A tryptophan on one of the target's helices marks this site, which combines hydrophobic strand residues with acidic loops. The target is a nuclear transport factor 2 family protein from Eubacteriales, and the binder is a nanobody. All structures and outcomes described here are model predictions rather than experimental measurements.

Target sequence: MDFRNTLELHLDSMKNKNLNKFISTVRLEDIILIMPNGTLIREKDKFLELHRSWFEDNDWSLNYEIINIEEASEMAYALININYNDCDEKGNIIKMNYFLNLIFRKYEGMWLLIYDQNTIYK

Starting nanobody: EVQLVESGGGLVQPGGSLRLSCAASGFTVSAWAMSWVRQAPGKGLEWIGRIEVNGDTDYNPSLKSLVTISRDNSKNTLYLQMNSLRAEDTATYYCARGIFFGEDIKYWGQGTTVTVSS

Numbering runs sequentially along each chain, not by an antibody scheme. At the start, the binder's CDR1 lies along the target helix bearing Glu49, Leu50, Ser53 and that tryptophan, Trp54. CDR2 meets the target around Asn37 and Thr39, while CDR3 reaches its hydrophobic strand surface and nearby aspartates. Each round mutates the template, meaning the best nanobody so far.

## Round 1: position 101

Mutating phenylalanine 101 to tryptophan in CDR3 is predicted to be neutral. The larger ring keeps the contacts with target Pro36, Trp54, Tyr84, Met96 and Tyr98 and adds Met35 and Asn118. Meanwhile, binder Trp32 loses touch with target Trp54, which may offset the gain. The template is unchanged.

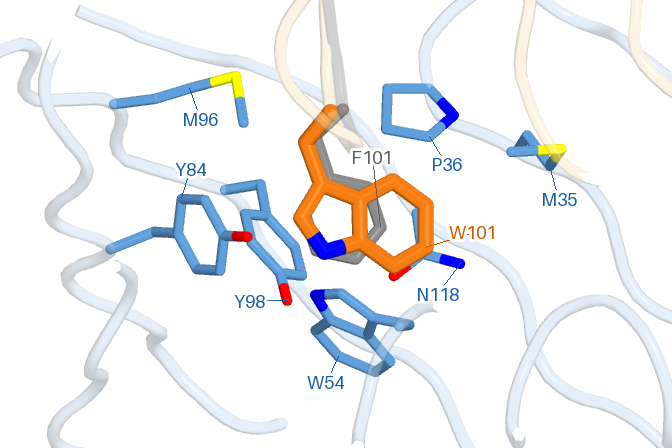
Phenylalanine 101 to tryptophan, with the old side chain gray, the new one orange, and target residues including Met35, Trp54 and Tyr98 blue. Here and below, any dashes link polar atoms that lie close in one sampled model; some don't hold up in repeat predictions, and the text doesn't count them.

## Round 2: positions 52 and 101

Glutamate 52 to aspartate in CDR2, with phenylalanine 101 to leucine, is computed to be favorable. The shorter acid rests against target Thr39 but gives up hydrogen bonds to it and Asn37. Leucine keeps target Pro36 and Tyr98, trading Trp54, Tyr84 and Met96 for Met35 and Asn118. Target Asp57 also exchanges its salt bridge with binder Arg97 for a hydrogen bond with binder Tyr107. Leucine may fit this patch more easily than a flat ring, but the effects cannot be separated. Both mutations enter the template.

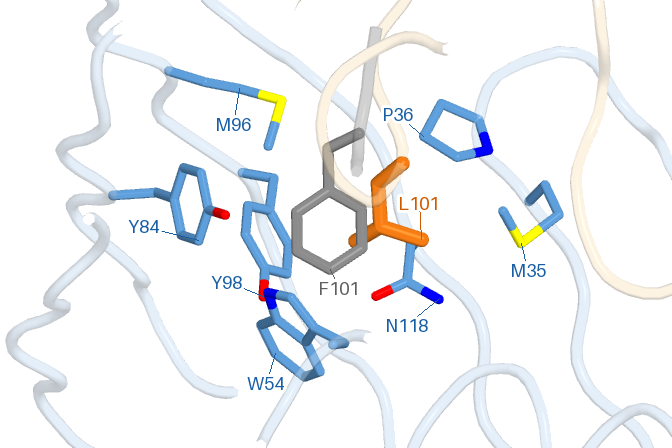
Phenylalanine 101 to leucine among target residues including Met35, Pro36, Tyr98 and Asn118.

## Round 3: position 101

With leucine 101 to threonine, the predicted effect is strongly negative. Threonine touches target Asn37 and abandons Met35, Pro36, Tyr98 and Asn118. Next door, binder Phe100 leaves target Leu50 for Met35, Pro36 and Tyr84. Since phenylalanine, tryptophan and leucine all serve here, the position probably needs hydrophobic bulk. Leucine stays.

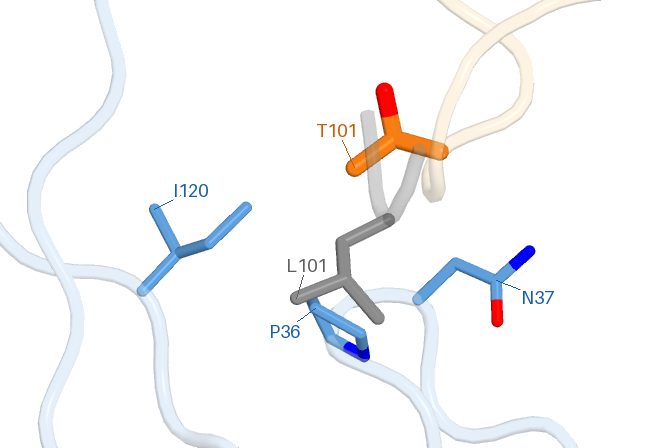
Leucine 101 to threonine near target Pro36, Asn37 and Ile120, with the old binder laid onto the new pose.

## Round 4: positions 27, 53 and 107

Phenylalanine 27 to glutamate, valine 53 to tryptophan and tyrosine 107 to asparagine make the nanobody much less likely to bind, by the model. In CDR1, the new glutamate sits near the like charge of target Glu56. In CDR2, tryptophan shifts the packing from target Ile41 and Lys46 to Met35 and Leu50. In CDR3, asparagine loses tyrosine's hydrogen bond to target Asp57 and only grazes Glu89. Any of these could contribute, and none is kept.

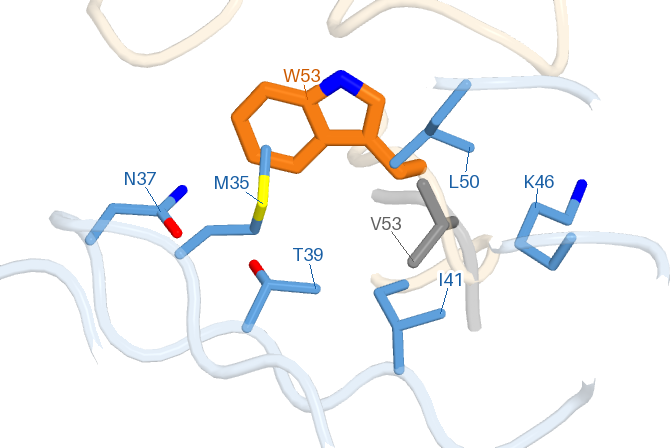
Valine 53 to tryptophan beside target residues including Met35, Ile41, Lys46 and Leu50.

## Round 5: position 56

Aspartate 56 to asparagine is predicted to be neutral. Neither version of this CDR2 residue makes a lasting contact with the target, so the charge seems to matter little in this setting. The template keeps aspartate.

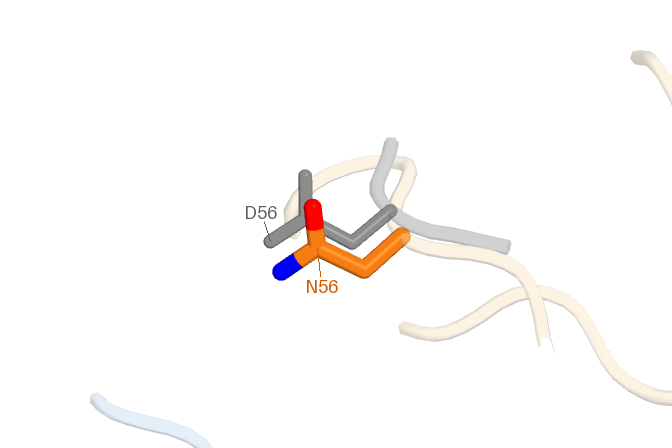
Aspartate 56 to asparagine, with no target residue close enough to draw.

## Round 6: positions 56, 98 and 99

Combining aspartate 56 to asparagine, glycine 98 to leucine and isoleucine 99 to threonine is computed to be unfavorable. Binder positions 56 and 98 have no stable target partner before or after. In CDR3, Ile99 lies against target Tyr84, Asp86, Ile94 and Met96, whereas threonine retains only Ile94. Lost hydrophobic packing is a plausible cause, though this round does not isolate it. The template stands.

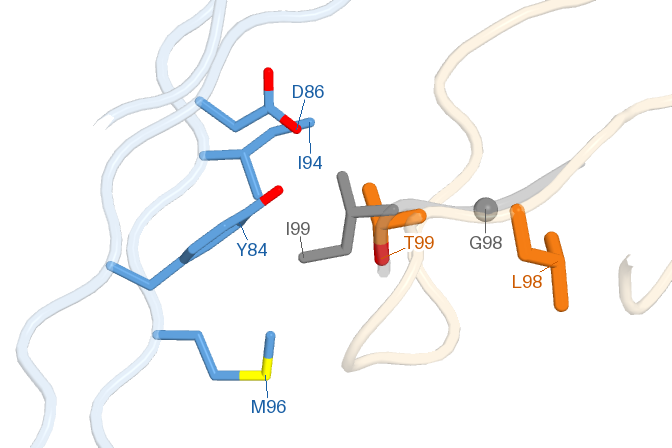
Isoleucine 99 to threonine and glycine 98 to leucine, with target Tyr84, Asp86, Ile94 and Met96.

## Round 7: position 50

Arginine 50 to glutamine in CDR2 is predicted to be strongly deleterious. The model can no longer place the nanobody reliably. Arginine only brushes target Asn37, so its contacts do not explain the result; it may instead support the binder's own loops. It is retained.

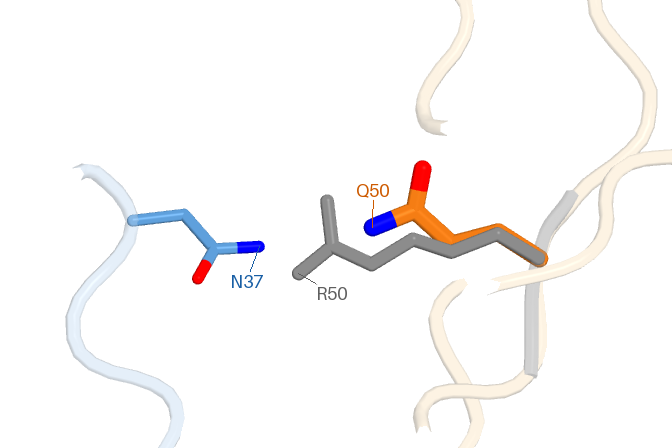
Arginine 50 to glutamine near target Asn37, with the variant laid onto the earlier design's pose.

## Round 8: positions 29, 54 and 56

For valine 29 to phenylalanine, asparagine 54 to glycine and aspartate 56 to asparagine, the predicted effect is positive. Glycine gives up a hydrogen bond to the backbone of target Leu40, but binder Asn56 now hydrogen-bonds to target Thr39, and binder Asp52 to target Asn37. In CDR1, position 29 stays off the interface, while its neighbour Ser30 gains hydrogen bonds to target Lys46 and Glu49, and binder Thr28 loses its bond to that glutamate.

Asn56 alone is neutral in round 5, so its new role probably depends on its companions, perhaps through the backbone freedom of glycine. All three mutations join the template.

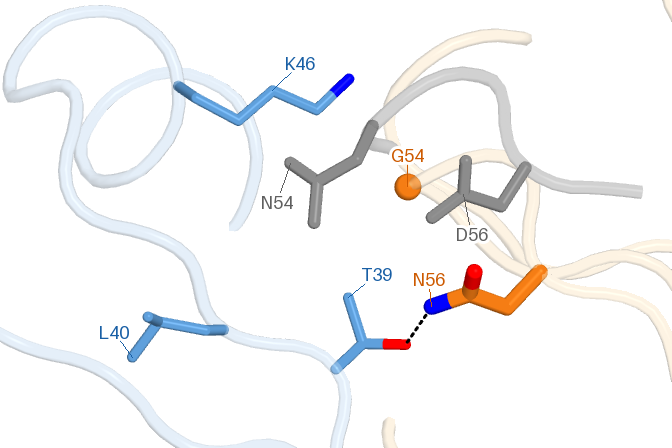
Asparagine 54 to glycine and aspartate 56 to asparagine, with target Thr39, Leu40 and Lys46.

## Round 9: positions 32 and 99

Tryptophan 32 to isoleucine with isoleucine 99 to valine is computed to be highly unfavorable, and no dependable pose emerges. In the template, CDR1's Trp32 hydrogen-bonds to target Ser53 and leans on Trp54. Isoleucine has neither the broad ring nor a side-chain donor, and valine shortens the reach toward target Tyr84 and Met96. Either loss could matter, and both mutations are dropped.

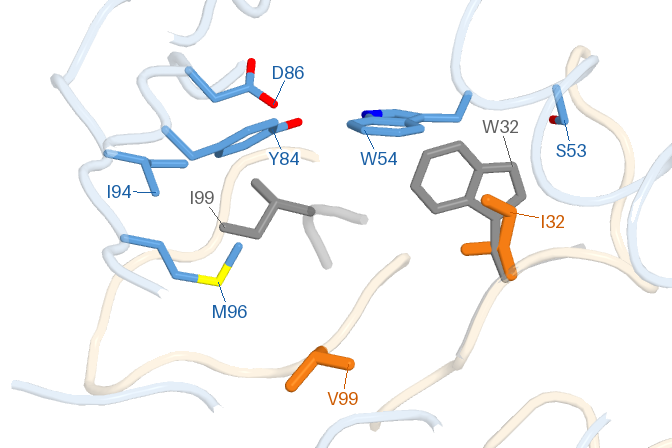
Tryptophan 32 to isoleucine and isoleucine 99 to valine, laid onto the earlier pose near target Ser53, Trp54, Tyr84 and Met96.

## Round 10: position 99

Isoleucine 99 to glycine leaves the nanobody far less likely to bind, by the model. The side chain that covers target Tyr84, Asp86, Ile94 and Met96 is gone, and the binder's placement becomes uncertain. This single mutation points to a need for that packing, though glycine may also loosen CDR3. Isoleucine remains.

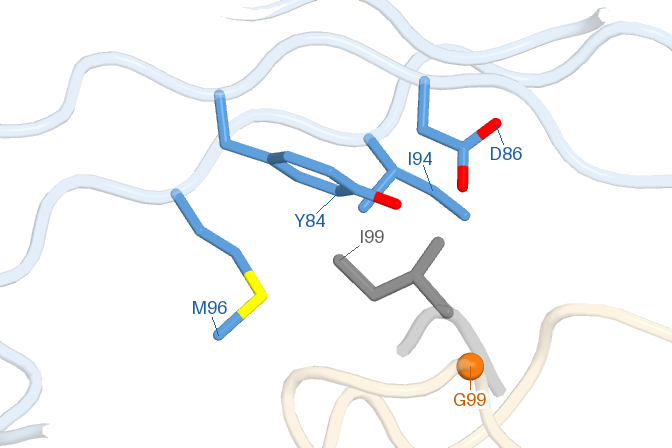
Isoleucine 99 to glycine opposite target Tyr84, Asp86, Ile94 and Met96.

## Round 11: positions 56 and 106

The predicted effect of asparagine 56 to glutamine plus lysine 106 to arginine is strongly negative, with no well-defined complex. In the template, CDR3's Lys106 forms salt bridges with target Asp57, Asp59 and Asp86. Arginine keeps the charge, but its broader tip may not fit that cluster. Glutamine might equally overshoot the hydrogen bond to target Thr39. Neither is adopted.

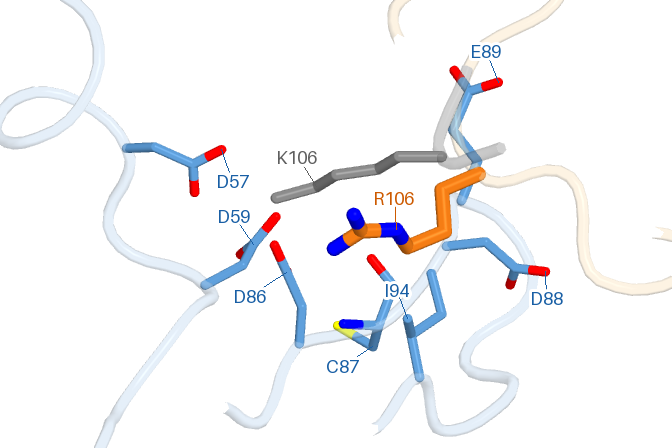
Lysine 106 to arginine, laid onto the earlier pose among target residues including Asp57, Asp59 and Asp86.

## Round 12: positions 28 and 106

Threonine 28 to tryptophan with lysine 106 to tyrosine is predicted to be severely deleterious. Again the model settles on no convincing arrangement. Tyrosine offers the target's aspartates no positive charge, and tryptophan adds bulk where CDR1's threonine meets target Glu49. The missing salt bridges are the natural suspect, but the pairing leaves that unproven. The template is unchanged.

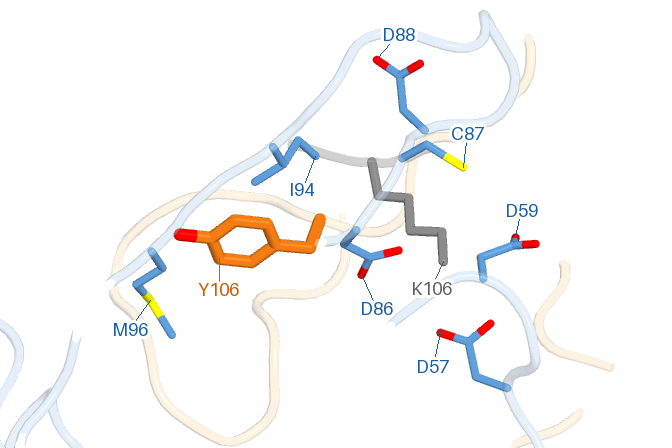
Lysine 106 to tyrosine beside target residues including Asp57, Asp59 and Asp86.

## Round 13: position 98

On its own, glycine 98 to leucine is predicted to be beneficial. Neither residue consistently touches the target, so the contacts offer no explanation. Leucine may restrain CDR3 just ahead of its hydrophobic stretch. The result also casts suspicion on binder Thr99 in round 6, although the template there differs. Leucine is carried forward.

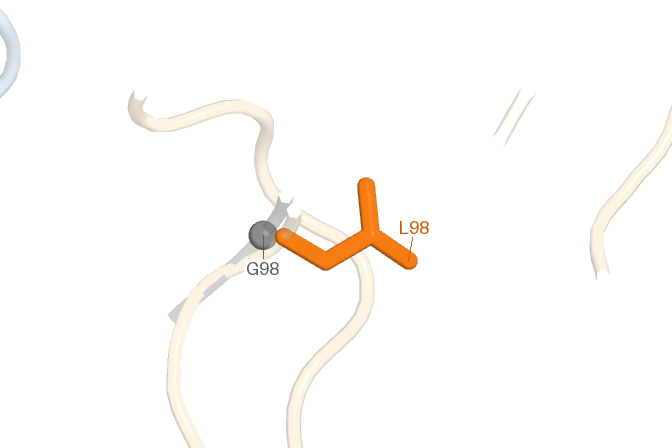
Glycine 98 to leucine, with no target residue near enough to show.

## Round 14: positions 31 and 99

Together, alanine 31 to serine and isoleucine 99 to glycine are computed to be very unfavorable. In CDR1, serine keeps target Leu50, loses Glu49 and hydrogen-bonds to Ser53, while binder Trp32 loses its own bond to that residue. Glycine gives up target Tyr84, Ile94 and Met96 and scarcely reaches Asp86. Given round 10, glycine could account for the whole decline, leaving serine's effect unknown. Both are set aside.

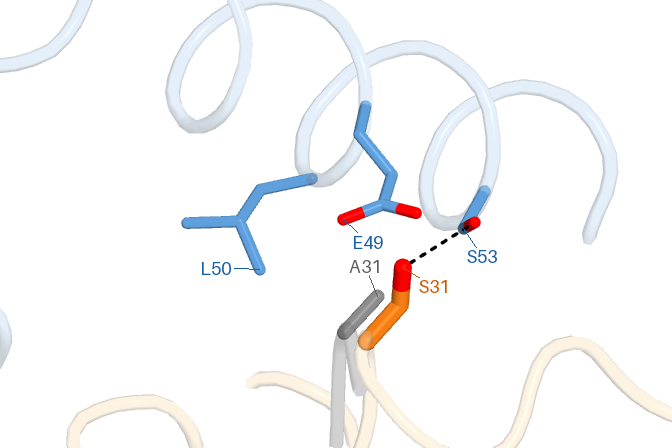
Alanine 31 to serine against target Glu49, Leu50 and Ser53.

## Round 15: positions 30 and 105

With serine 30 to arginine and isoleucine 105 to leucine, the design is less likely to bind, by the model. Arginine forms a salt bridge with target Glu49 in place of serine's hydrogen bonds to target Lys46 and Glu49. Either residue at CDR3 position 105 merely skims target Asp88 and Ile94, and binder Leu101 loses target Asn118. The new charge pair apparently does not make up for the other changes, and the template stands.

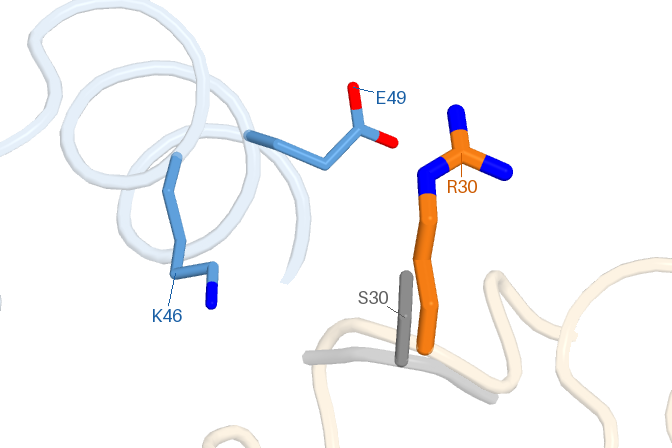
Serine 30 to arginine near target Lys46 and Glu49.

## Round 16: positions 100, 105 and 107

Phenylalanine 100 to isoleucine, isoleucine 105 to threonine and tyrosine 107 to arginine have a large negative predicted effect. With these CDR3 mutations, the pose is too uncertain to read. The template sets its Phe100 against target Leu50 and Trp54 and its Tyr107 against target Glu89, so losing either ring could be costly. No single mutation can be blamed, and none is retained.

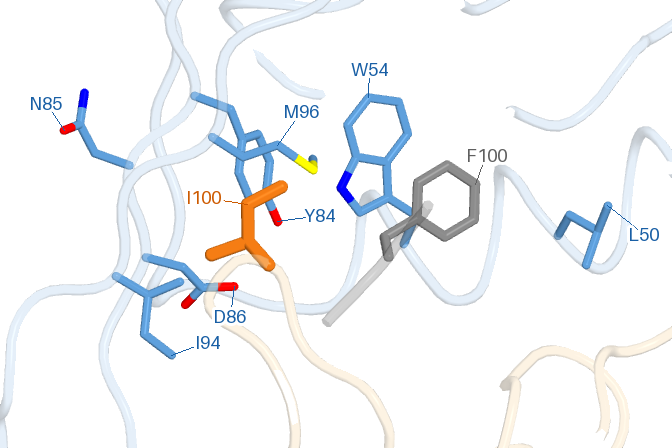
Phenylalanine 100 to isoleucine, laid onto the earlier pose near target residues including Leu50, Trp54 and Tyr84.

## Round 17: position 104

Aspartate 104 to glutamate in CDR3 is predicted to be neutral. Both acids rest on target Ile94, suggesting room for the extra methylene. Binder Lys106 loses its backbone hydrogen bond to target Glu89 without evident net cost. The template keeps aspartate.

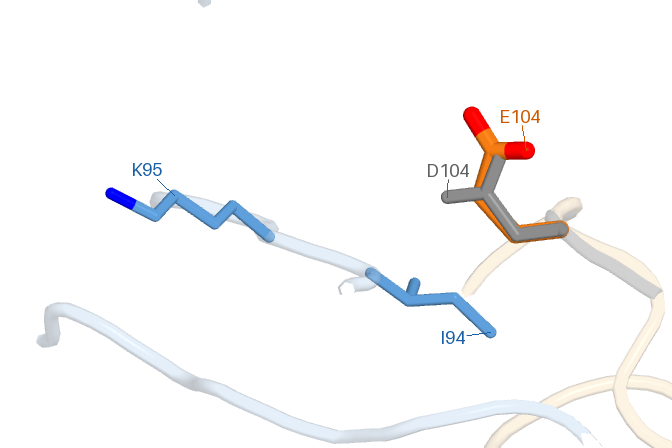
Aspartate 104 to glutamate beside target Ile94 and Lys95.

## What the predictions favor

The best design in the series is the template from round 13, which is far more likely to bind than the start, by the model, and has a confidently predicted interface. It differs from the start in carrying Phe29, Asp52, Gly54, Asn56, Leu98 and Leu101.

Final nanobody: EVQLVESGGGLVQPGGSLRLSCAASGFTFSAWAMSWVRQAPGKGLEWIGRIDVGGNTDYNPSLKSLVTISRDNSKNTLYLQMNSLRAEDTATYYCARLIFLGEDIKYWGQGTTVTVSS

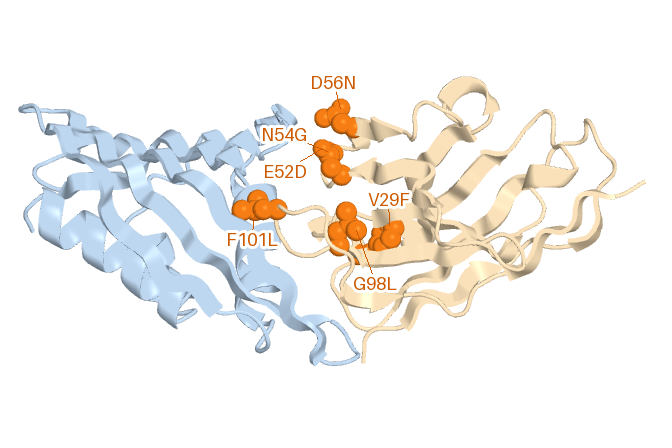
The final complex, with the target pale blue, the binder pale orange and the side chains that differ from the start as orange spheres.

The predictions favor a hydrophobic CDR3. Binder Ile99 covers target Tyr84, Ile94 and Met96, binder Phe100 meets target Leu50 and Trp54, and binder Leu101 fits against target Met35, Pro36 and Tyr98. Single mutations support a substantial nonpolar side chain at positions 99 and 101, and leucine over glycine at 98.

Around that patch, the favored designs keep Lys106 among the target's Asp57, Asp59 and Asp86, and Trp32 against the target's Ser53 and Trp54. As with binder Phe100, the case for these rests on contacts and combined mutations. Short polar residues complete the interface: binder Ser30 bonds to target Lys46 and Glu49, and binder Asp52 and Asn56 serve the target's Asn37 and Thr39.

The predictions argue against small or polar residues at binder positions 99 and 101, and for caution in replacing the binder's Trp32, Phe100 or Lys106. They also favor keeping its Arg50, however little of the target that residue touches.